Shaping a minibinder against an Adhaeribacter thioredoxin family protein

The target is a thioredoxin family protein from Adhaeribacter, or possibly one domain of it. The site spans several helices, strands and loops, mixing hydrophobic and charged side chains. The binder is a 94-residue minibinder. Every structure here is computed, and every effect on binding comes from a prediction model's assessment of the interface, with nothing measured.

Target sequence: MTTINNEQELTAFFEGSEQAIITYYLEQECEGCEDLLPVYEELSQEPAYQHIKFGLMLAQPGTIAENLVKQREVPFVAIYKNGEMIKCGTVNSEKEYLKMLRRF

Starting binder: VFLIIFEVLDDFNNDDDDDDDFFDAFIQAGAKRAGVSKRTFTSRLNNGSSSAAGANLTLRDIYFILAFLQRRYPRLRRRIRRARRRLRRRIRRQ

Each round makes changes to the template, the best binder so far. The first template is the starting binder, which the model cannot place reliably on the target.

What do K38R, S43R and S49N do in round 1? The modelled interface improves, and this becomes the template. The binder now has a definite position, with Arg38 and Arg43 on its third helix forming salt bridges to target Glu84 and Glu15, respectively. Its loop residue Asn49 only grazes target Glu7. Pairing arginines with acids plausibly helps, though no change is tested alone.

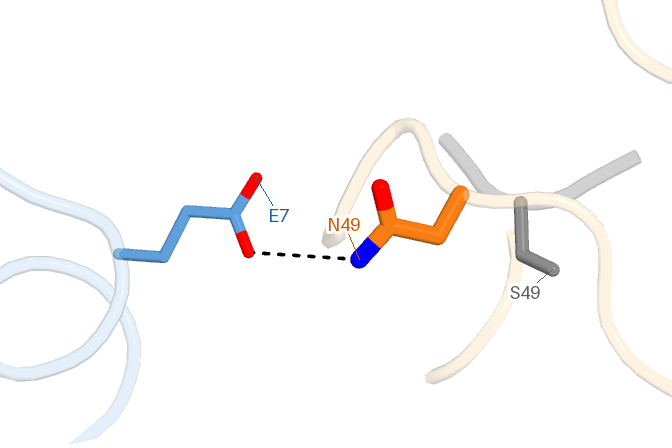
S49N near target Glu7, with the old side chain gray, the new one orange and target residues blue, as in all close-ups. The close-ups each come from a single predicted structure, whose polar contacts are dashed; a bond that most other predictions lack is treated as absent in the text.

How does round 2 fare with F23I, R38L and N47T? The design is far less likely to bind, by the model, which can no longer place it. In the template, Phe23 lies against target Met85, Ile86 and Lys87, while Asn47 makes little contact. Isoleucine may cover that strand poorly, and Leu38 cannot keep the salt bridge to target Glu84.

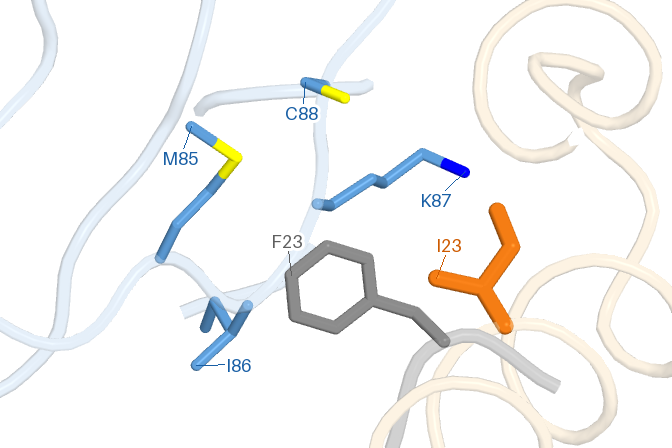
F23I with target Met85, Ile86, Lys87 and Cys88.

What comes of F6W, F12Y and R39E in round 3? The modelled interface deteriorates sharply, leaving no reliable pose. Binder Phe6 sits among target Ile64, Leu68, Phe76, Met85 and Cys88, where tryptophan may be too bulky. R39E reverses the charge of a side chain that hydrogen-bonds to the backbone of target Asn82. Binder Phe12 has no lasting contact to lose.

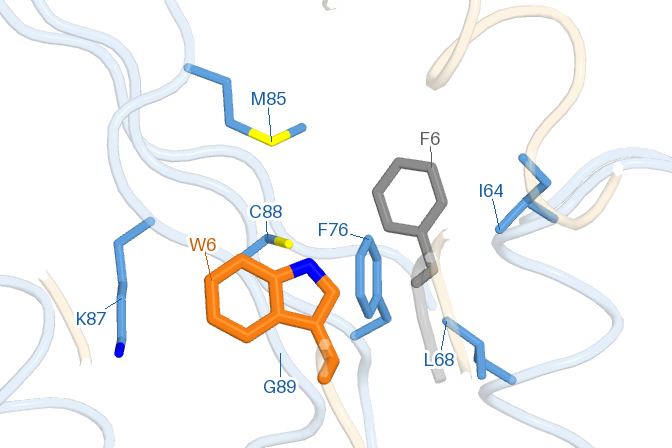
F6W laid onto the template's pose, with target residues including Ile64, Leu68, Phe76 and Met85.

Round 4 brings L3T, D10R and R38A; what follows? Predicted binding is much weaker, with no dependable placement. The template's Leu3 rests on target Asn67 and Leu68, and its Asp10 pairs with target Arg72 and hydrogen-bonds to Thr90. Arginine at position 10 could repel target Arg72, while Ala38 forfeits the pairing with Glu84.

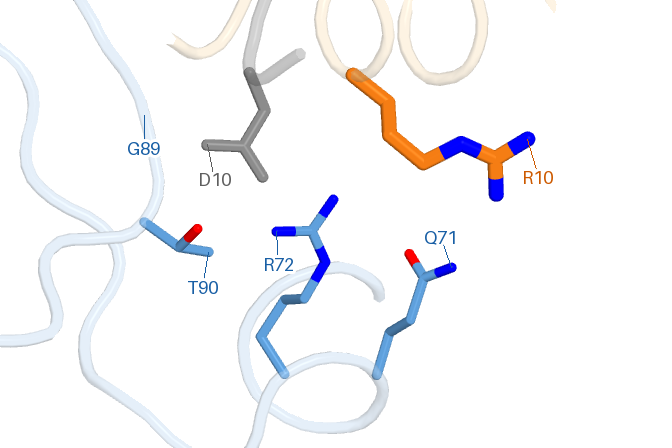
D10R with target Gln71, Arg72, Gly89 and Thr90.

And D10E with N13L in round 5? The modelled interface is about as good as before, so the template stays. The longer Glu10 loses aspartate's bonds and approaches the like-charged target Glu73. Leu13 trades a hydrogen bond to the backbone of target Thr90 for packing on Cys88. New packing elsewhere, including binder Thr42 on target Phe14, may compensate.

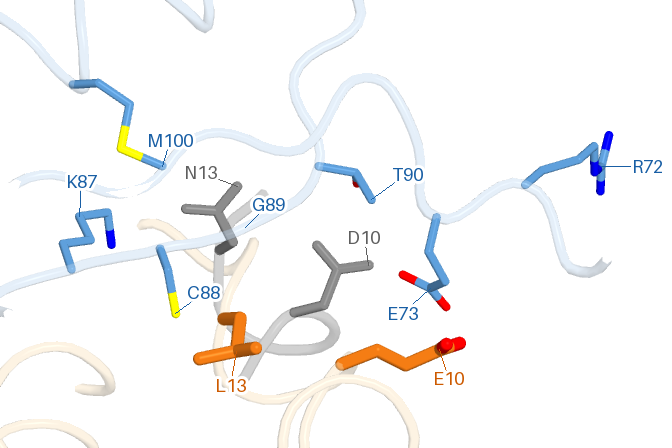
D10E and N13L with target residues including Arg72, Glu73, Cys88 and Thr90.

Where do L9A, R39K and N46A lead in round 6? The binder is predicted to bind more tightly, and all three changes carry forward. Ala9 only brushes target Cys88, where leucine packed. Lys39 leaves the backbone of target Asn82 to lie against Glu84. Ala46 keeps asparagine's contact with target Phe14 but loses Tyr80. Smaller side chains may let the binder settle differently, since its Leu3 now reaches target Ile64, its Phe23 reaches Cys88, and its Asn13 bonds to Lys87.

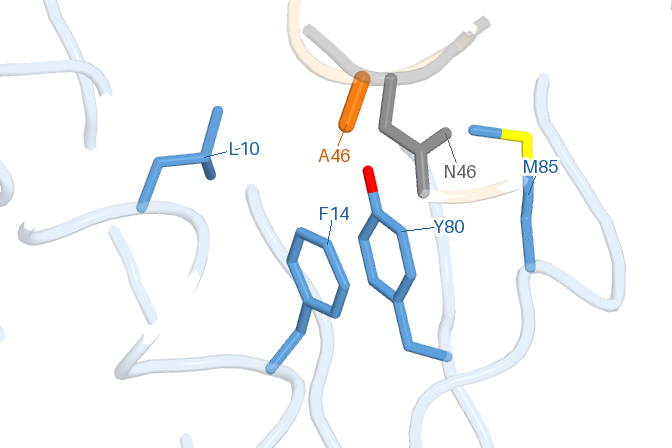
N46A with target Leu10, Phe14, Tyr80 and Met85.

What happens with E7I and N13A in round 7? The model finds binding far less likely and settles on no pose. Ala13 cannot make asparagine's side-chain hydrogen bond to target Lys87, and binder Glu7 has no steady partner in the template. Since leucine was tolerated at position 13 earlier, the contacts hardly explain so large a drop.

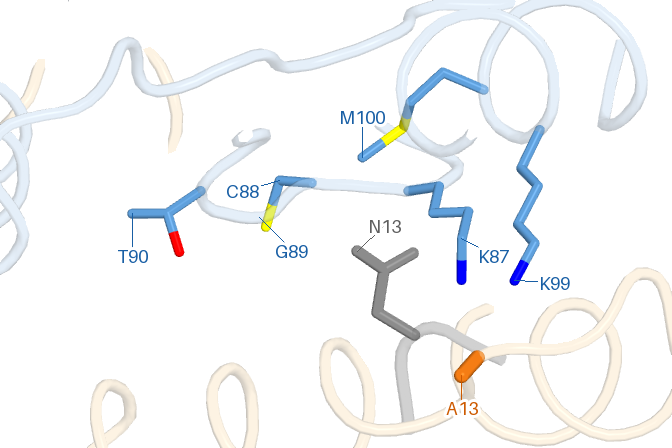
N13A laid onto the template's pose, with target residues including Lys87, Cys88 and Thr90.

How do F2I, R38S and N49H play out in round 8? The modelled interface deteriorates badly, and the placement becomes uncertain. The template's Phe2 touches target Ile64, and its Asn49 skims Gly62 and Ile64. Its Arg38 pairs with target Glu84 and bonds to the backbone of Met85, a reach serine lacks. Every replacement of Arg38 so far accompanies a steep drop, though always alongside other changes.

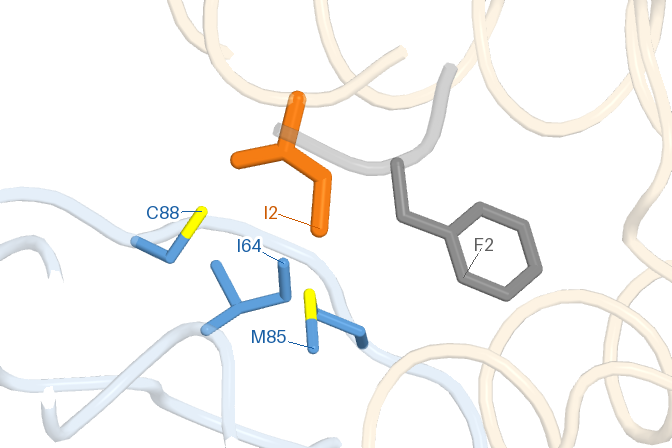
F2I laid onto the template's pose, with target Ile64, Met85 and Cys88.

What is the effect of F6M, D10I and N14D in round 9? Weaker binding is predicted, and the template stands. Met6 keeps target Ile64, Phe76 and Cys88 but loses Leu68 and Met85. Ile10 exchanges aspartate's bonds to target Arg72 and Thr90 for packing on Leu68, Cys88 and Gly89. Asp14 gains a backbone hydrogen bond to target Lys87. Binder Thr42 also slips off target Phe14, Tyr80 and Glu84, so the cost may lie partly on the third helix.

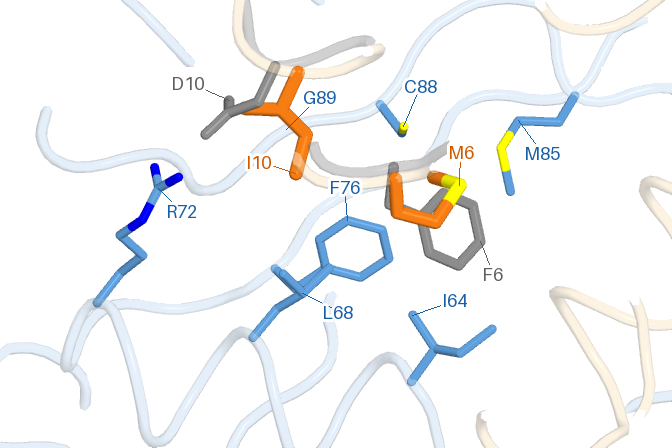
F6M and D10I with target residues including Ile64, Leu68, Arg72 and Cys88.

Round 10 tries G30L and T42S; with what result? The design is more likely to bind, by the model, and becomes the template. Ser42 retains threonine's hydrogen bond to the backbone of target Met85 and its packing on Glu84 and Met85, while losing Phe14 and Tyr80. Position 30 has no steady target contact either way. The contacts do not explain the gain, although leucine in place of glycine might stabilize the binder's second helix.

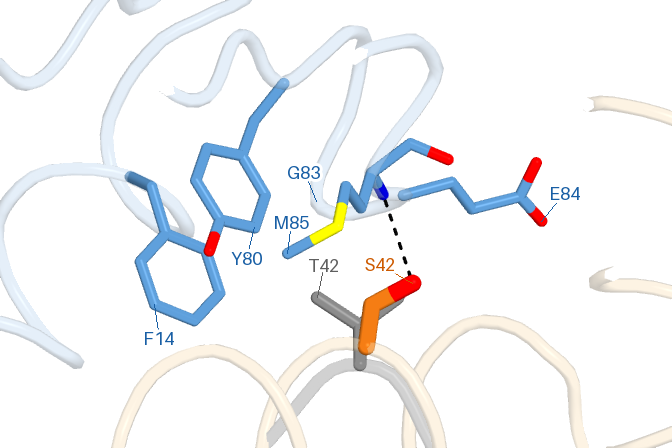
T42S with target Phe14, Tyr80, Gly83, Glu84 and Met85.

What do F6M, D10I and Q70E yield in round 11? The modelled interface improves, and the changes are kept. Met6 packs on target Ile64, Phe76, Cys88 and, this time, Met85. Ile10 again gives up the polar bonds, lying on target Cys88 and Gly89. Glu70 makes no steady contact, while binder Glu7 gains a hydrogen bond to target Gln71. Round 9 used the same pair with N14D and an earlier template, so its value appears to depend on context.

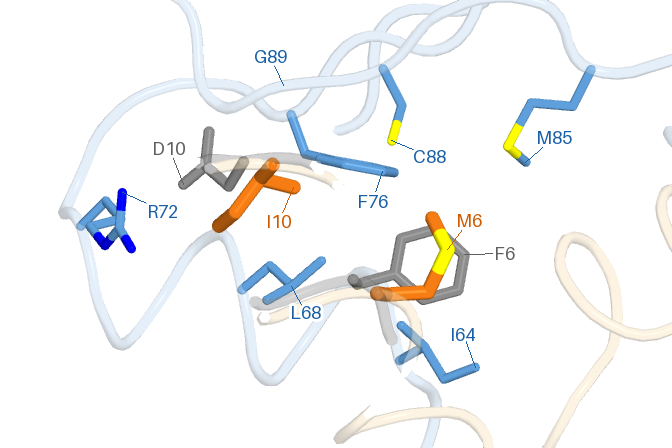
F6M and D10I with target residues including Phe76, Met85, Cys88 and Gly89.

What about F2L and I62V in round 12? Tighter binding is predicted, giving a new template. Leu2 packs on target Ile64 as phenylalanine did, and position 62 remains without a steady contact. Binder Met6 now reaches target Leu68, and the binder's Asp15 and Asp16 engage target Arg103 as its Asp20 and Asp24 lose contacts there. The smaller leucine may let the first helix seat better.

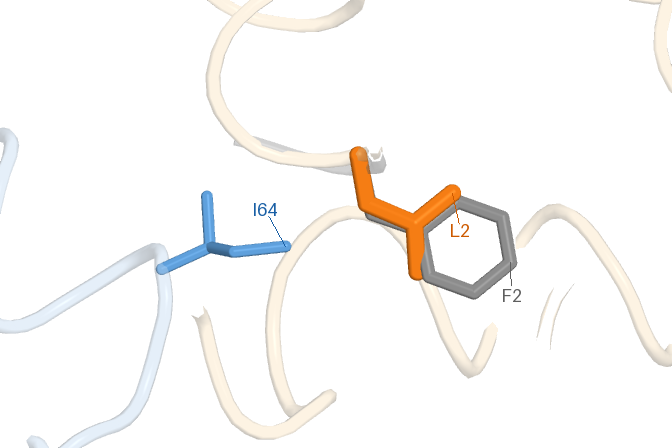
F2L with target Ile64.

How does the binder respond to K39R and R43L in round 13? Predicted binding is essentially unchanged, and neither change is kept. Arg39 bonds to the backbone of target Asn82 and packs on Gly83, both of which lysine only skims. Leu43 preserves packing on target Leu10 and Phe14 but loses arginine's salt bridge to Glu7 and hydrogen bond to Thr11. Gain and loss may cancel.

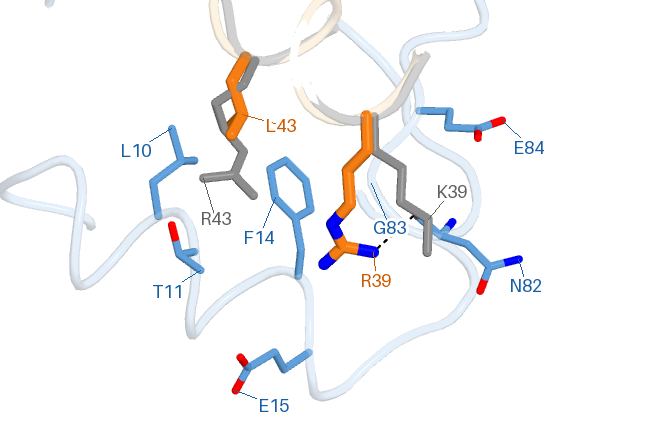
R43L and K39R with target residues including Leu10, Phe14, Asn82 and Gly83.

What follows from D17V and F23L in round 14? The binder is much less likely to bind, by the model, and has no trustworthy pose. Val17 cannot keep aspartate's salt bridge to target Arg103. Leu23 replaces a ring that spans target Met85 through Cys88. Either loss could be responsible.

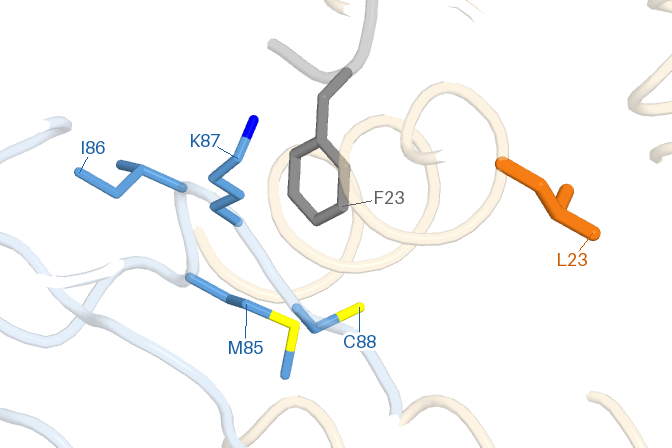
F23L laid onto the template's pose, with target Met85, Ile86, Lys87 and Cys88.

Round 15 introduces N47F and S50N; how does it go? The modelled interface deteriorates greatly, and the template remains. Phe47 packs on target Leu10 and Met57 but loses asparagine's hydrogen bond to Tyr24. Asn50 keeps none of serine's bonds to target Gly62 and Asn67. The binder's Asp15, Asp16 and Asp17 also let go of target Arg103, suggesting that larger side chains here shift the whole binder.

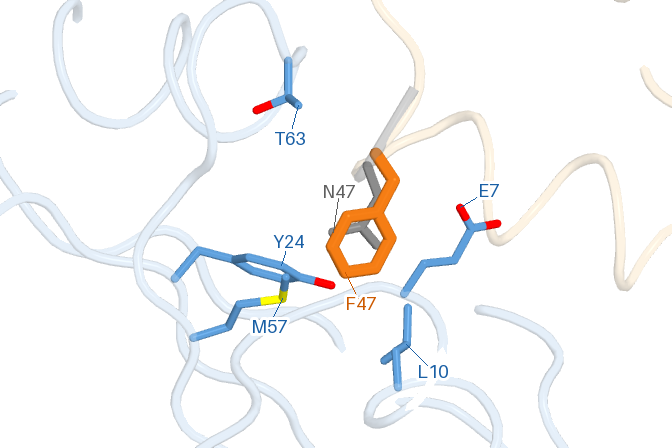
N47F with target Glu7, Leu10, Tyr24, Met57 and Thr63.

What do E7K, A9D and D16P bring in round 16? Far weaker binding is predicted, with no settled placement. The template's Glu7 lightly touches target Leu68 and Gln71, and its Ala9 brushes Cys88, where a charge may be unwelcome. Its Asp16 bonds through the backbone to target Arg103, and proline could distort that loop.

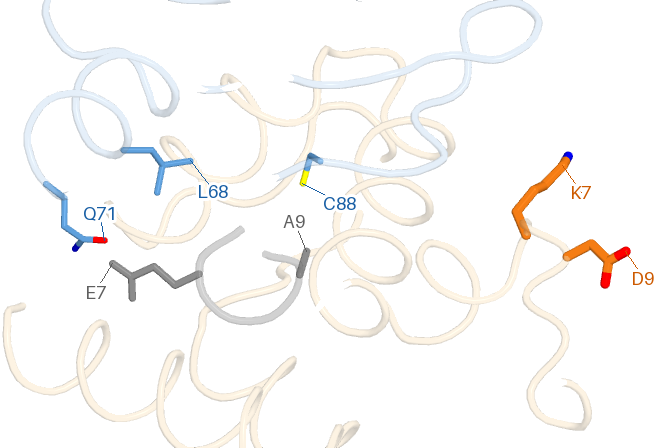
E7K and A9D laid onto the template's pose, with target Leu68, Gln71 and Cys88.

Where do F23Q and R43M leave things in round 17? The modelled interface holds about level, so the template is retained. Gln23 replaces the ring's packing with a hydrogen bond to the backbone of target Cys88, so an aromatic residue seems dispensable here. Met43, like leucine, keeps target Leu10 and Phe14 without arginine's polar bonds. A new salt bridge from binder Asp11 to target Arg72 may offset some losses.

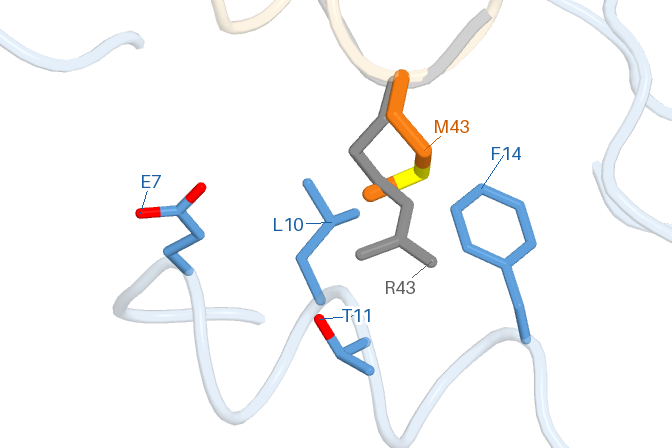
R43M with target Glu7, Leu10, Thr11 and Phe14.

How do L3V and R43Q fare in round 18? The design is predicted to bind more weakly and is set aside. The shorter Val3 touches target Ile64 instead of Asn67 and Leu68. Gln43 keeps only target Phe14, losing the polar bonds and the Leu10 contact that arginine, leucine and methionine all make. Binder Met6 also loses target Met85 and Cys88, so looser hydrophobic packing is a plausible cause.

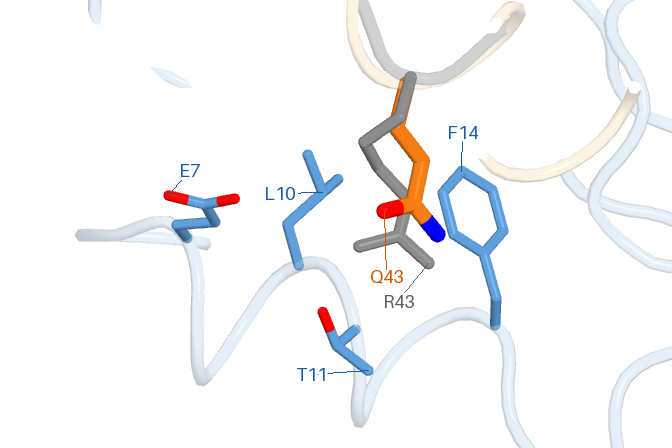
R43Q with target Glu7, Leu10, Thr11 and Phe14.

What comes of L3I, D16E and A46D in round 19? The modelled interface deteriorates severely, and the model cannot position the binder. The template's Ala46 lies on target Tyr24 and shares a backbone hydrogen bond with Ala65, a close approach that may exclude a charged aspartate. Ile3 alters the shape resting on target Asn67 and Leu68, and Glu16 lengthens a residue whose backbone bonds to target Arg103.

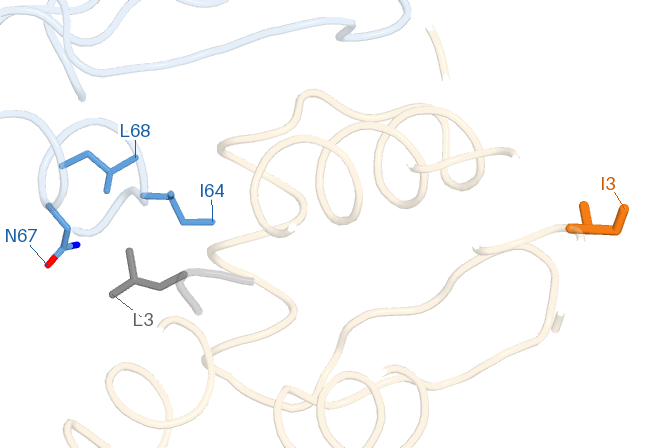
L3I laid onto the template's pose, with target Ile64, Asn67 and Leu68.

The best design overall is the template from round 12. It has a confidently modelled interface and is far more likely to bind than the start, by the model.

Final binder: VLLIIMEVAIDFNNDDDDDDDFFDAFIQALAKRAGVSRKTFSRRLANGNSSAAGANLTLRDVYFILAFLERRYPRLRRRIRRARRRLRRRIRRQ

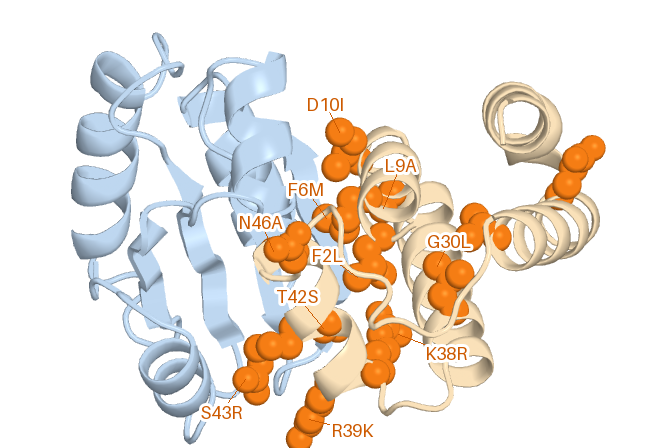
The final complex, with the target pale blue, the binder pale orange and side chains that differ from the start as orange spheres.

What, then, does this target want? The predictions favor medium-sized hydrophobic side chains on the binder's first helix: Leu2, Leu3 and Met6 over the patch around target Ile64, Leu68 and Phe76, with Ile10 on Cys88 and Gly89. Along the target strand from Glu84 to Cys88, they favor packing from binder Phe23, though glutamine is tolerated, and hydrogen bonds from binder Asn13, Asn14, Arg38 and Ser42. The binder's Asp15, Asp17 and Asp20 supply negative charge for the target's Lys87, Arg102 and Arg103.

Binder position 43 appears to need a side chain that covers target Leu10 and Phe14, with arginine adding polar bonds. Small residues suit the binder's close approach at Ala46, Gly48 and Ser50, with Asn47 bonding to target Tyr24.

Although each was tested only alongside other changes, the predictions argue against replacing Arg38 or Asp17, branched aliphatic residues at 23, tryptophan at 6, arginine at 10, acids at 9, 39 or 46, and added bulk at 47 and 50.